Mutating a nanobody against an oxidoreductase-like protein

A tryptophan sits on a helix lined with charged residues, offering a broad aromatic ring in otherwise polar surroundings. It belongs to our target, an oxidoreductase-like protein from Lasiosphaeriaceae, and the binder facing it is a nanobody. All structures and outcomes here come from a structure prediction model, not experiment, and real binding may differ.

Target sequence: MGLLGFFGQSEADKRATEIRTGTVAPKRAERQRCWEARDGFFACLDAHEIIDPVKDEKAAGRACAKENVKFEQDCAREWVTYFKKWRVQDIRKRARLEALQAQGATKMDVNSDFAARR

Starting nanobody: QVQLQESGGGLEQPGGSLRLSCATSGVSISQLIVGWYRQAPGKQRELVATFFDDDFKLYADFVEGRFTISRDNAKNTVYLQMNGLRPEDTAVYYCHAIYERRGGSDFADYWGQGTQVTVSS

Folding the sequences together gives this model.
Amino acid sequence: MGLLGFFGQSEADKRATEIRTGTVAPKRAERQRCWEARDGFFACLDAHEIIDPVKDEKAAGRACAKENVKFEQDCAREWVTYFKKWRVQDIRKRARLEALQAQGATKMDVNSDFAARR
Amino acid sequence: QVQLQESGGGLEQPGGSLRLSCATSGVSISQLIVGWYRQAPGKQRELVATFFDDDFKLYADFVEGRFTISRDNAKNTVYLQMNGLRPEDTAVYYCHAIYERRGGSDFADYWGQGTQVTVSS
């Protein structure tokens, strides 16, 4: 059953390729799968104390290969790149905000509310 | 509650330029990832460009350096500067936005009504 067998499998594979390459706008369910796959990969990185999966590619690949494969399959390539970049920025931003909060808390008086905005 | 309004479309000659605007309301545009899709008659909507942040923007391959996406936070607006227009760029251009959230069910996305770009052949 050569030709008939190809169409069922190739439709799902074709859609997956369209999503990965960013050729089409993803449907809501496809976007949800991408965000869920991202969260699964990032949870794995957290468990292995890996902050930057690009700089630490070998460590991430050894510890979180399955999660990264799913993430790269379920998301457009550029969204994968963005989310990996965003992870590093978000961790650094949180650390910076915590440092500013601690600094403001040690110097706070009744009028020092503005220090928390930085 | 987030609303998107496109403007700036029109008729141009090949090689001409247009600047599309996507004005947003209901939320600060800095909390959104905003992009442009286009749809020609009988085709699927296809990605044109996405503004992730000041240091990271995405362009579809067919853009070939002709378009530039930018954001003005003070005006709550994203722009698409379109240069070197070609007849195959003829389409309705849609602004698209997603909340920039990190976790759980942050999937609210928004579409504008579209603006027509026509490049004569």

Numbering runs sequentially along each chain, not by an antibody scheme. The tryptophan is target W35, and a second target helix presents W79 and Y82. At the start, the nanobody's CDR3 loop meets W35, CDR1 and CDR2 rest against the second helix, and the framework touches target A25. Each mutant is built from and compared with the reference, the best design so far.

Mutant 1. Changing G to S at position 103 and A to K at position 108 gives a better predicted binder. In CDR3, S103 grazes target W35 where glycine had no steady contact, and K108 brushes target R28 as alanine did. Framework Q44 also comes to rest on target V24. These small shifts do not reveal which mutation helps, and both enter the reference.

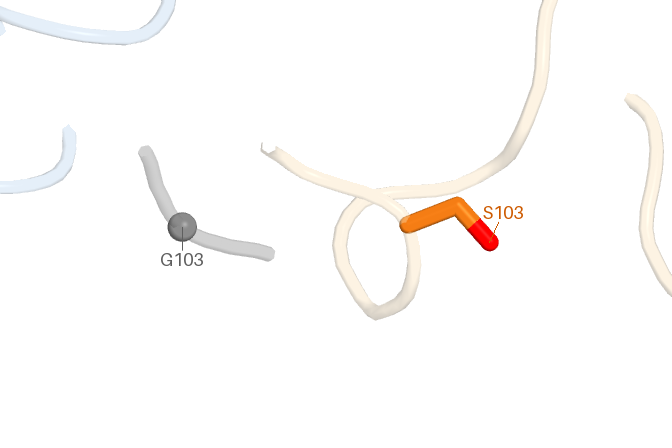
G to S at position 103, with the old binder laid onto the new pose, the old side chain gray and the new one orange; target residues, blue in close-ups, are too distant to draw here. Throughout, dashed lines are the polar contacts of just the one model drawn; the discussion ignores those that don't recur across predictions.

Mutant 2. The calculation strongly favors I to V at position 33, Y to D at position 99 and G to A at position 104, made together. In CDR1, V33 keeps the packing against target W79 and Y82, while CDR3 position 99 still only skims target W35. Position 104 goes from marginal contact to backbone hydrogen bonds with target Q32 and D39 and packing against W35 and E36. Elsewhere, binder Y37 gains a hydrogen bond to target R31 as binder I98 leaves it, and binder E100 gains contacts with target R38 and F83. Alanine, being less flexible than glycine, may settle the loop, though its effect is not isolated. All three mutations are carried forward.

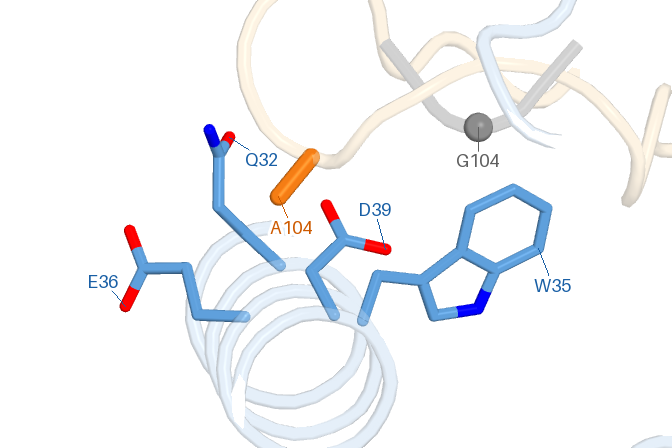
G to A at position 104 beside target Q32, W35, E36 and D39, with the old binder laid onto the new pose.

Mutant 3. D to R at position 106 makes a far poorer predicted binder. Neither side chain has a steady target contact, yet its CDR3 neighbor F107 loses packing and a backbone hydrogen bond to target R28, and binder E100 leaves target F83. The charge reversal may reshape the loop or repel the target's nearby arginines. The reference keeps D106.

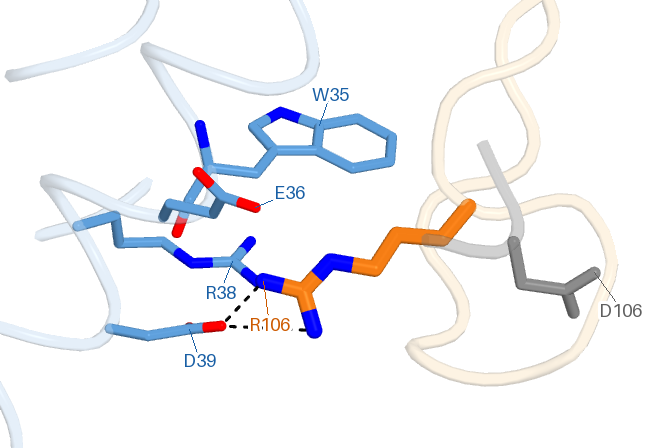
D to R at position 106 near target W35, E36, R38 and D39, with the old binder laid onto the new pose.

Mutant 4. F to D at position 52, R to Y at position 101 and F to Y at position 107 are together strongly disfavored by the calculation. In the reference, F52 of CDR2 lies against target E78, W79 and Y82. In CDR3, R101 meets target W86, and F107 covers target R28, R31 and W35. The mutant cannot be placed reliably on the target, so there are no new contacts to read and no one mutation to blame. None is kept.

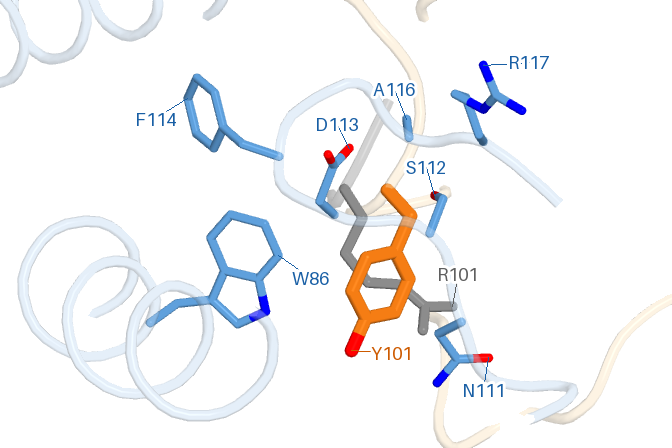
R to Y at position 101, laid onto the reference pose, with target residues including W86, F114 and R117.

Mutant 5. With Q to T at position 31 and F to Y at position 52, the nanobody is a far poorer predicted binder. No trustworthy complex emerges. Binder Q31 in CDR1 had no steady contact, so suspicion falls on the hydroxyl added at position 52, which may fit badly against target E78, W79 and Y82. An effect on CDR1 shape is also possible. The reference stands.

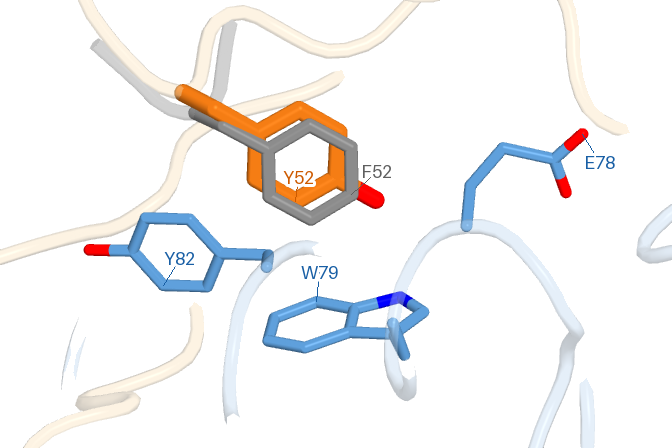
F to Y at position 52, laid onto the reference pose beside target E78, W79 and Y82.

Mutant 6. E to A at position 100 is favored by the calculation. This CDR3 residue gives up its hydrogen bond to target Y82, but keeps its backbone bond to target R38 and its packing on Y82 and F83, and now also meets W79. A methyl group probably suits this aromatic cluster better than a carboxylate, which is costly to remove from water. Losing a hydrogen bond can evidently be a good trade, and A100 joins the reference.

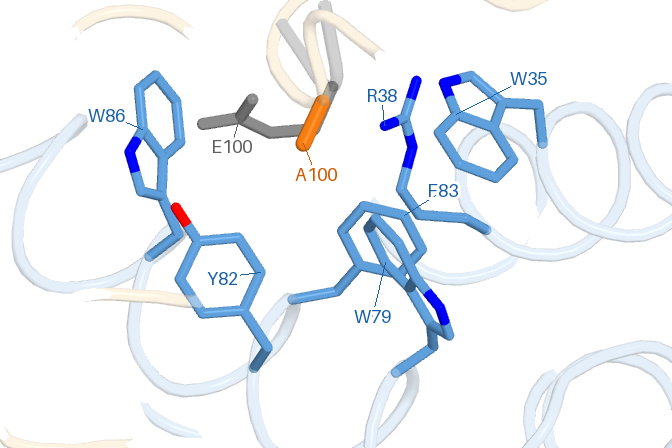
E to A at position 100 among target W35, R38, W79, Y82, F83 and W86.

Mutant 7. Combining F to Y at position 52, F to A at position 56 and R to M at position 101 yields a far poorer predicted binder. The reference uses both CDR2 phenylalanines to cover the target helix from E78 to Y82, with binder R101 against target W86. The mutant's placement is too uncertain to interpret. It shares Y52 with mutant 5, which adds to the suspicion without proving it. All three mutations are dropped.

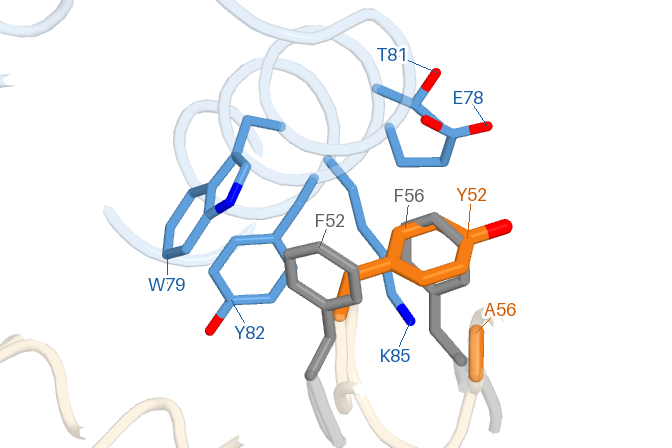
F to Y at position 52 and F to A at position 56, laid onto the reference pose with target E78, W79, T81, Y82 and K85.

Mutant 8. F to Y at position 56, R to H at position 102 and S to R at position 103 leave predicted binding about level. Binder Y56 still lies on target T81 and Y82 and hydrogen bonds to the backbone of E78. Binder H102 preserves the bonds to target W35 and R38, understandably, since they come from its backbone. Binder R103 stays peripheral, and A100 slips off target W79. The reference is unchanged.

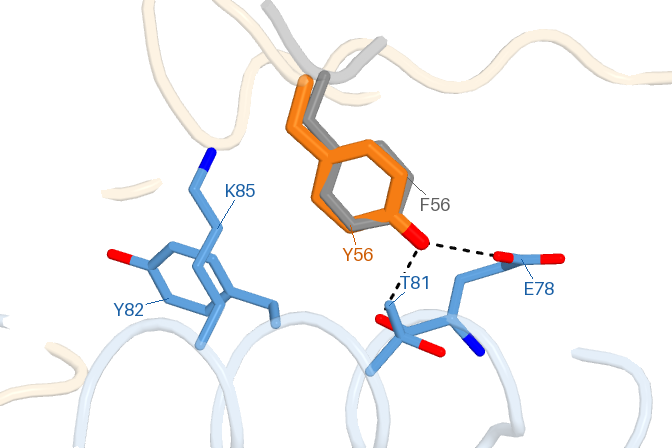
F to Y at position 56 with target E78, T81, Y82 and K85.

Mutant 9. The calculation strongly disfavors S to F at position 103 paired with F to L at position 107. Binder F103 gains a backbone hydrogen bond to target R38 and packing on F83 and W86. However, the smaller L107 no longer reaches target R28, and hydrogen bonds vanish from binder R102 to target W35 and from binder Q44 to target E18. New contacts in one place may come at the expense of the wider fit. Neither mutation is kept.

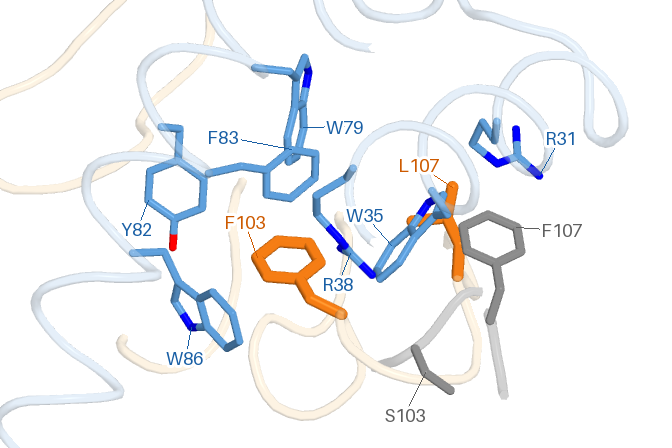
F to L at position 107 and S to F at position 103, with target residues including R31, W35, R38, F83 and W86.

Mutant 10. V to I at position 33 with F to Q at position 107 gives a poorer predicted binder. Binder I33 touches the same target rings as valine, while Q107 retains target R31 and W35 but loses R28. Binder H96 and I98 pick up contacts with target R31, and binder A100 loses target W79. Glutamine may be a weak substitute for a flat ring lying against arginines and tryptophan, although the extra bulk at position 33 could contribute. The reference stays.

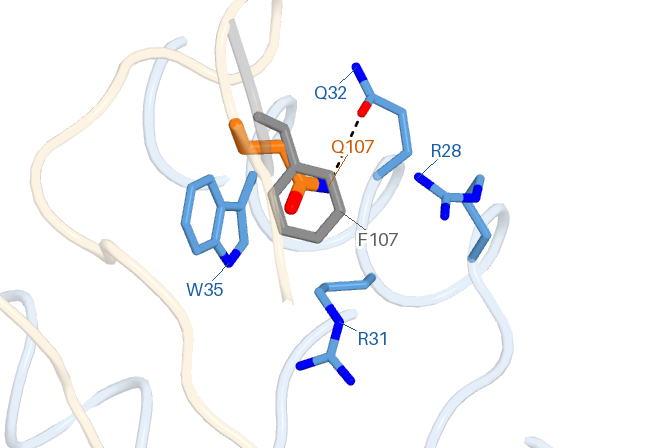
F to Q at position 107 with target R28, R31, Q32 and W35.

Mutant 11. D to V at position 109 is strongly disfavored by the calculation. This CDR3 aspartate forms salt bridges with target R28 and R31, whereas valine merely grazes R31. Framework Q44 and R45 also lose contacts with target E18, V24 and A25. The negative charge probably anchors this side of the interface, and D109 remains.

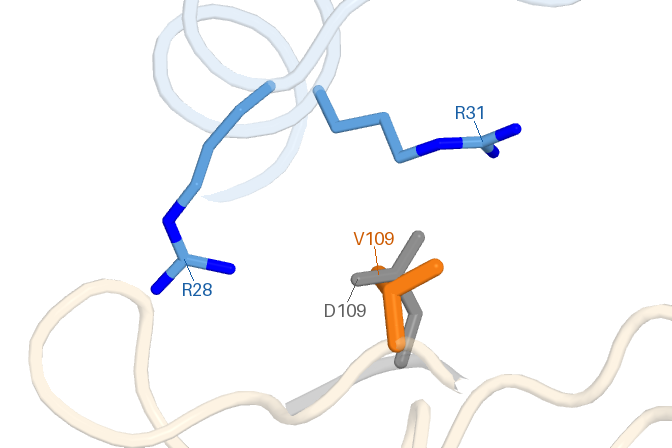
D to V at position 109 with target R28 and R31.

Mutant 12. On its own, F to D at position 52 produces a far poorer predicted binder. With the ring that lay against target E78, W79 and Y82 gone, the model finds no dependable arrangement. Aspartate likely removes hydrophobic packing while placing a negative charge near target E78. This mutation could by itself account for mutant 4, and it is discarded.

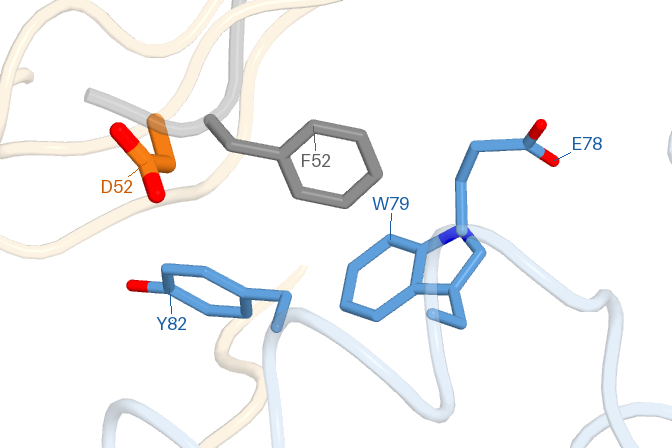
F to D at position 52, laid onto the reference pose beside target E78, W79 and Y82.

Mutant 13. The calculation disfavors S to N at position 103. Both residues make only glancing contact with target W35, R38 and D39, so the contacts do not explain the difference. The reference retains serine.

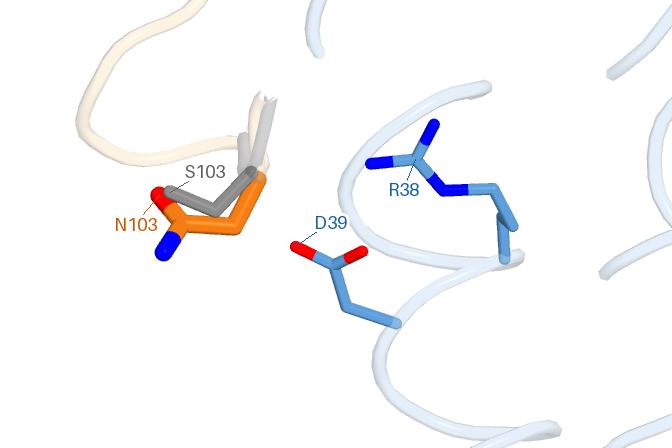
S to N at position 103 with target R38 and D39.

Mutant 14. F to L at position 56 results in a poorer predicted binder. Leucine meets the same target residues, E78, T81 and Y82, but framework Q44 loses its hold on target R15, E18 and V24. Exchanging a flat ring for a branched side chain may shift how the whole nanobody sits. F56 stays.

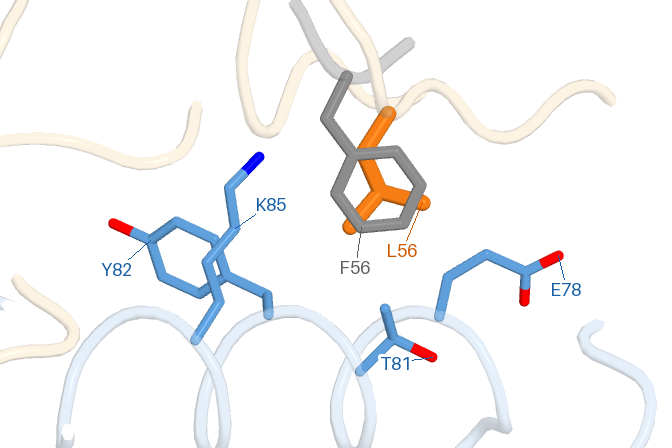
F to L at position 56 with target E78, T81, Y82 and K85.

Mutant 15. F to K at position 56 plus L to Y at position 58 is neither favored nor disfavored by the calculation. Binder K56 has no steady contact, and Y58 rests on target E78 as leucine did. Binder D53 gives up its salt bridge to target K85 and, with binder D54, moves against target Y82, which binder V33 leaves. These new CDR2 contacts may compensate for the missing ring. Neither mutation is adopted.

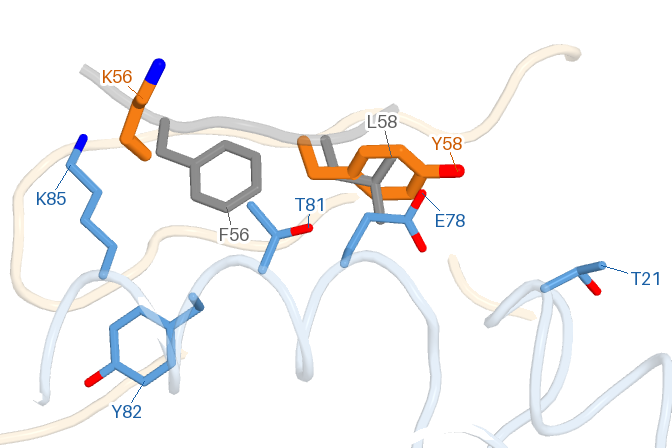
F to K at position 56 and L to Y at position 58, with target T21, E78, T81, Y82 and K85.

Mutant 16. Together, S to T at position 103, A to P at position 104 and D to H at position 109 make a far poorer predicted binder. The model cannot settle on a complex. Proline restricts the backbone and lacks an amide hydrogen, so it could disrupt the bonds from position 104 to target Q32 and D39. Histidine removes the charge that paired with target R28 and R31. Either might suffice, and the reference holds.

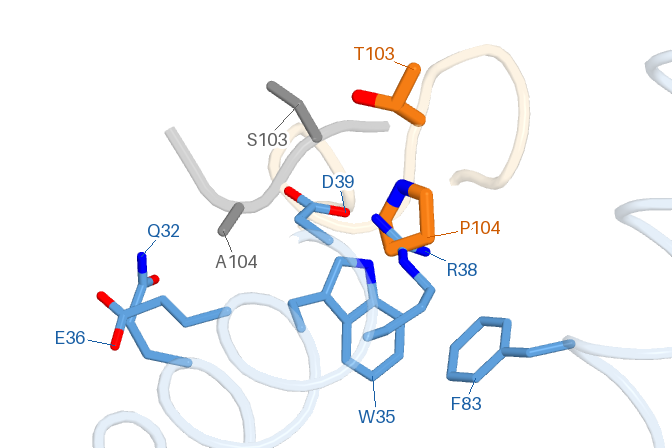
A to P at position 104 and S to T at position 103, laid onto the reference pose with target Q32, W35, E36, R38, D39 and F83.

Mutant 17. R to Y at position 102 with F to R at position 107 is strongly disfavored by the calculation. Binder Y102 keeps the backbone bond to target R38 but not to W35. Binder R107 abandons the packing on target R28, R31 and W35 and only brushes Q32, plausibly repelled by those arginines. Binder Q44 and A100 also lose contacts, while I98 gains target R31. Both mutations are left behind.

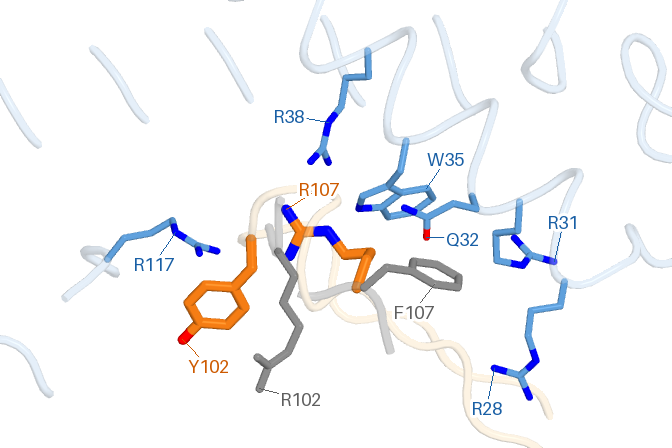
F to R at position 107 and R to Y at position 102, with target residues including R28, R31, Q32, W35 and R38.

Mutant 18. F to Y at position 56, made alone, leaves predicted binding essentially unchanged. Tyrosine preserves the packing against target E78, T81 and Y82 and adds a hydrogen bond to the E78 backbone. That bond may simply replace one to water, for little net gain. The reference keeps phenylalanine.

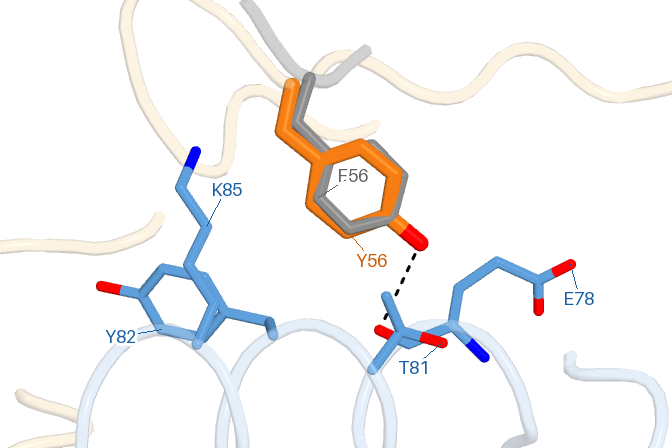
F to Y at position 56 beside target E78, T81, Y82 and K85.

The best design overall is mutant 6, a far better predicted binder than the start, with a confidently modelled interface. It carries I to V at position 33, Y to D at position 99, E to A at position 100, G to S at position 103, G to A at position 104 and A to K at position 108.

Final nanobody: QVQLQESGGGLEQPGGSLRLSCATSGVSISQLVVGWYRQAPGKQRELVATFFDDDFKLYADFVEGRFTISRDNAKNTVYLQMNGLRPEDTAVYYCHAIDARRSASDFKDYWGQGTQVTVSS

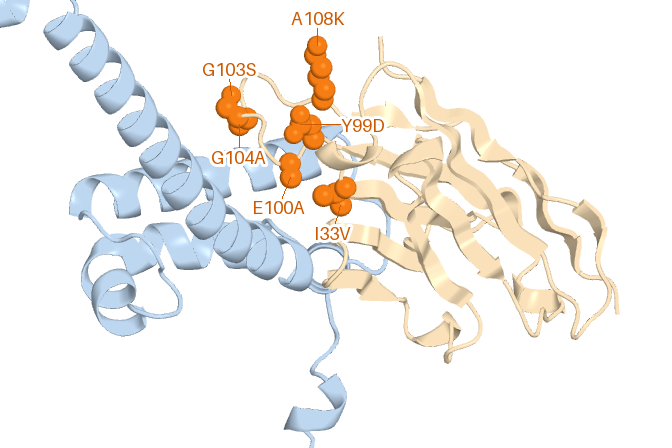
The whole final complex, with the target pale blue, the binder pale orange and side chains that differ from the start as orange spheres.

Against this target, the predictions favor hydrophobic cover for W79, Y82 and F83, supplied by a phenylalanine at binder position 52 and a small alanine at 100, with V33 and I98 alongside. Binder position 56 accepts phenylalanine or tyrosine better than leucine, and lysine is tolerated in company with Y58. Facing target R28, R31 and W35, they favor aspartate at binder position 109 and phenylalanine at 107, although the latter is only ever changed alongside other mutations. The CDR3 backbone at positions 100, 102 and 104 hydrogen bonds to that same helix, with alanine at 104 in the favored designs, while framework residues hold the target loop around A25.

The predictions disfavor aspartate, and probably tyrosine, at binder position 52, as well as asparagine at 103, arginine at 106 and loss of the negative charge at 109. Proline at 104 and replacements for F107 appear only in disfavored combinations and are best treated with caution. Overall, the calculation favors keeping the aromatic packing, charge pairing and CDR3 backbone contacts intact, and an extra side-chain hydrogen bond need not improve on them.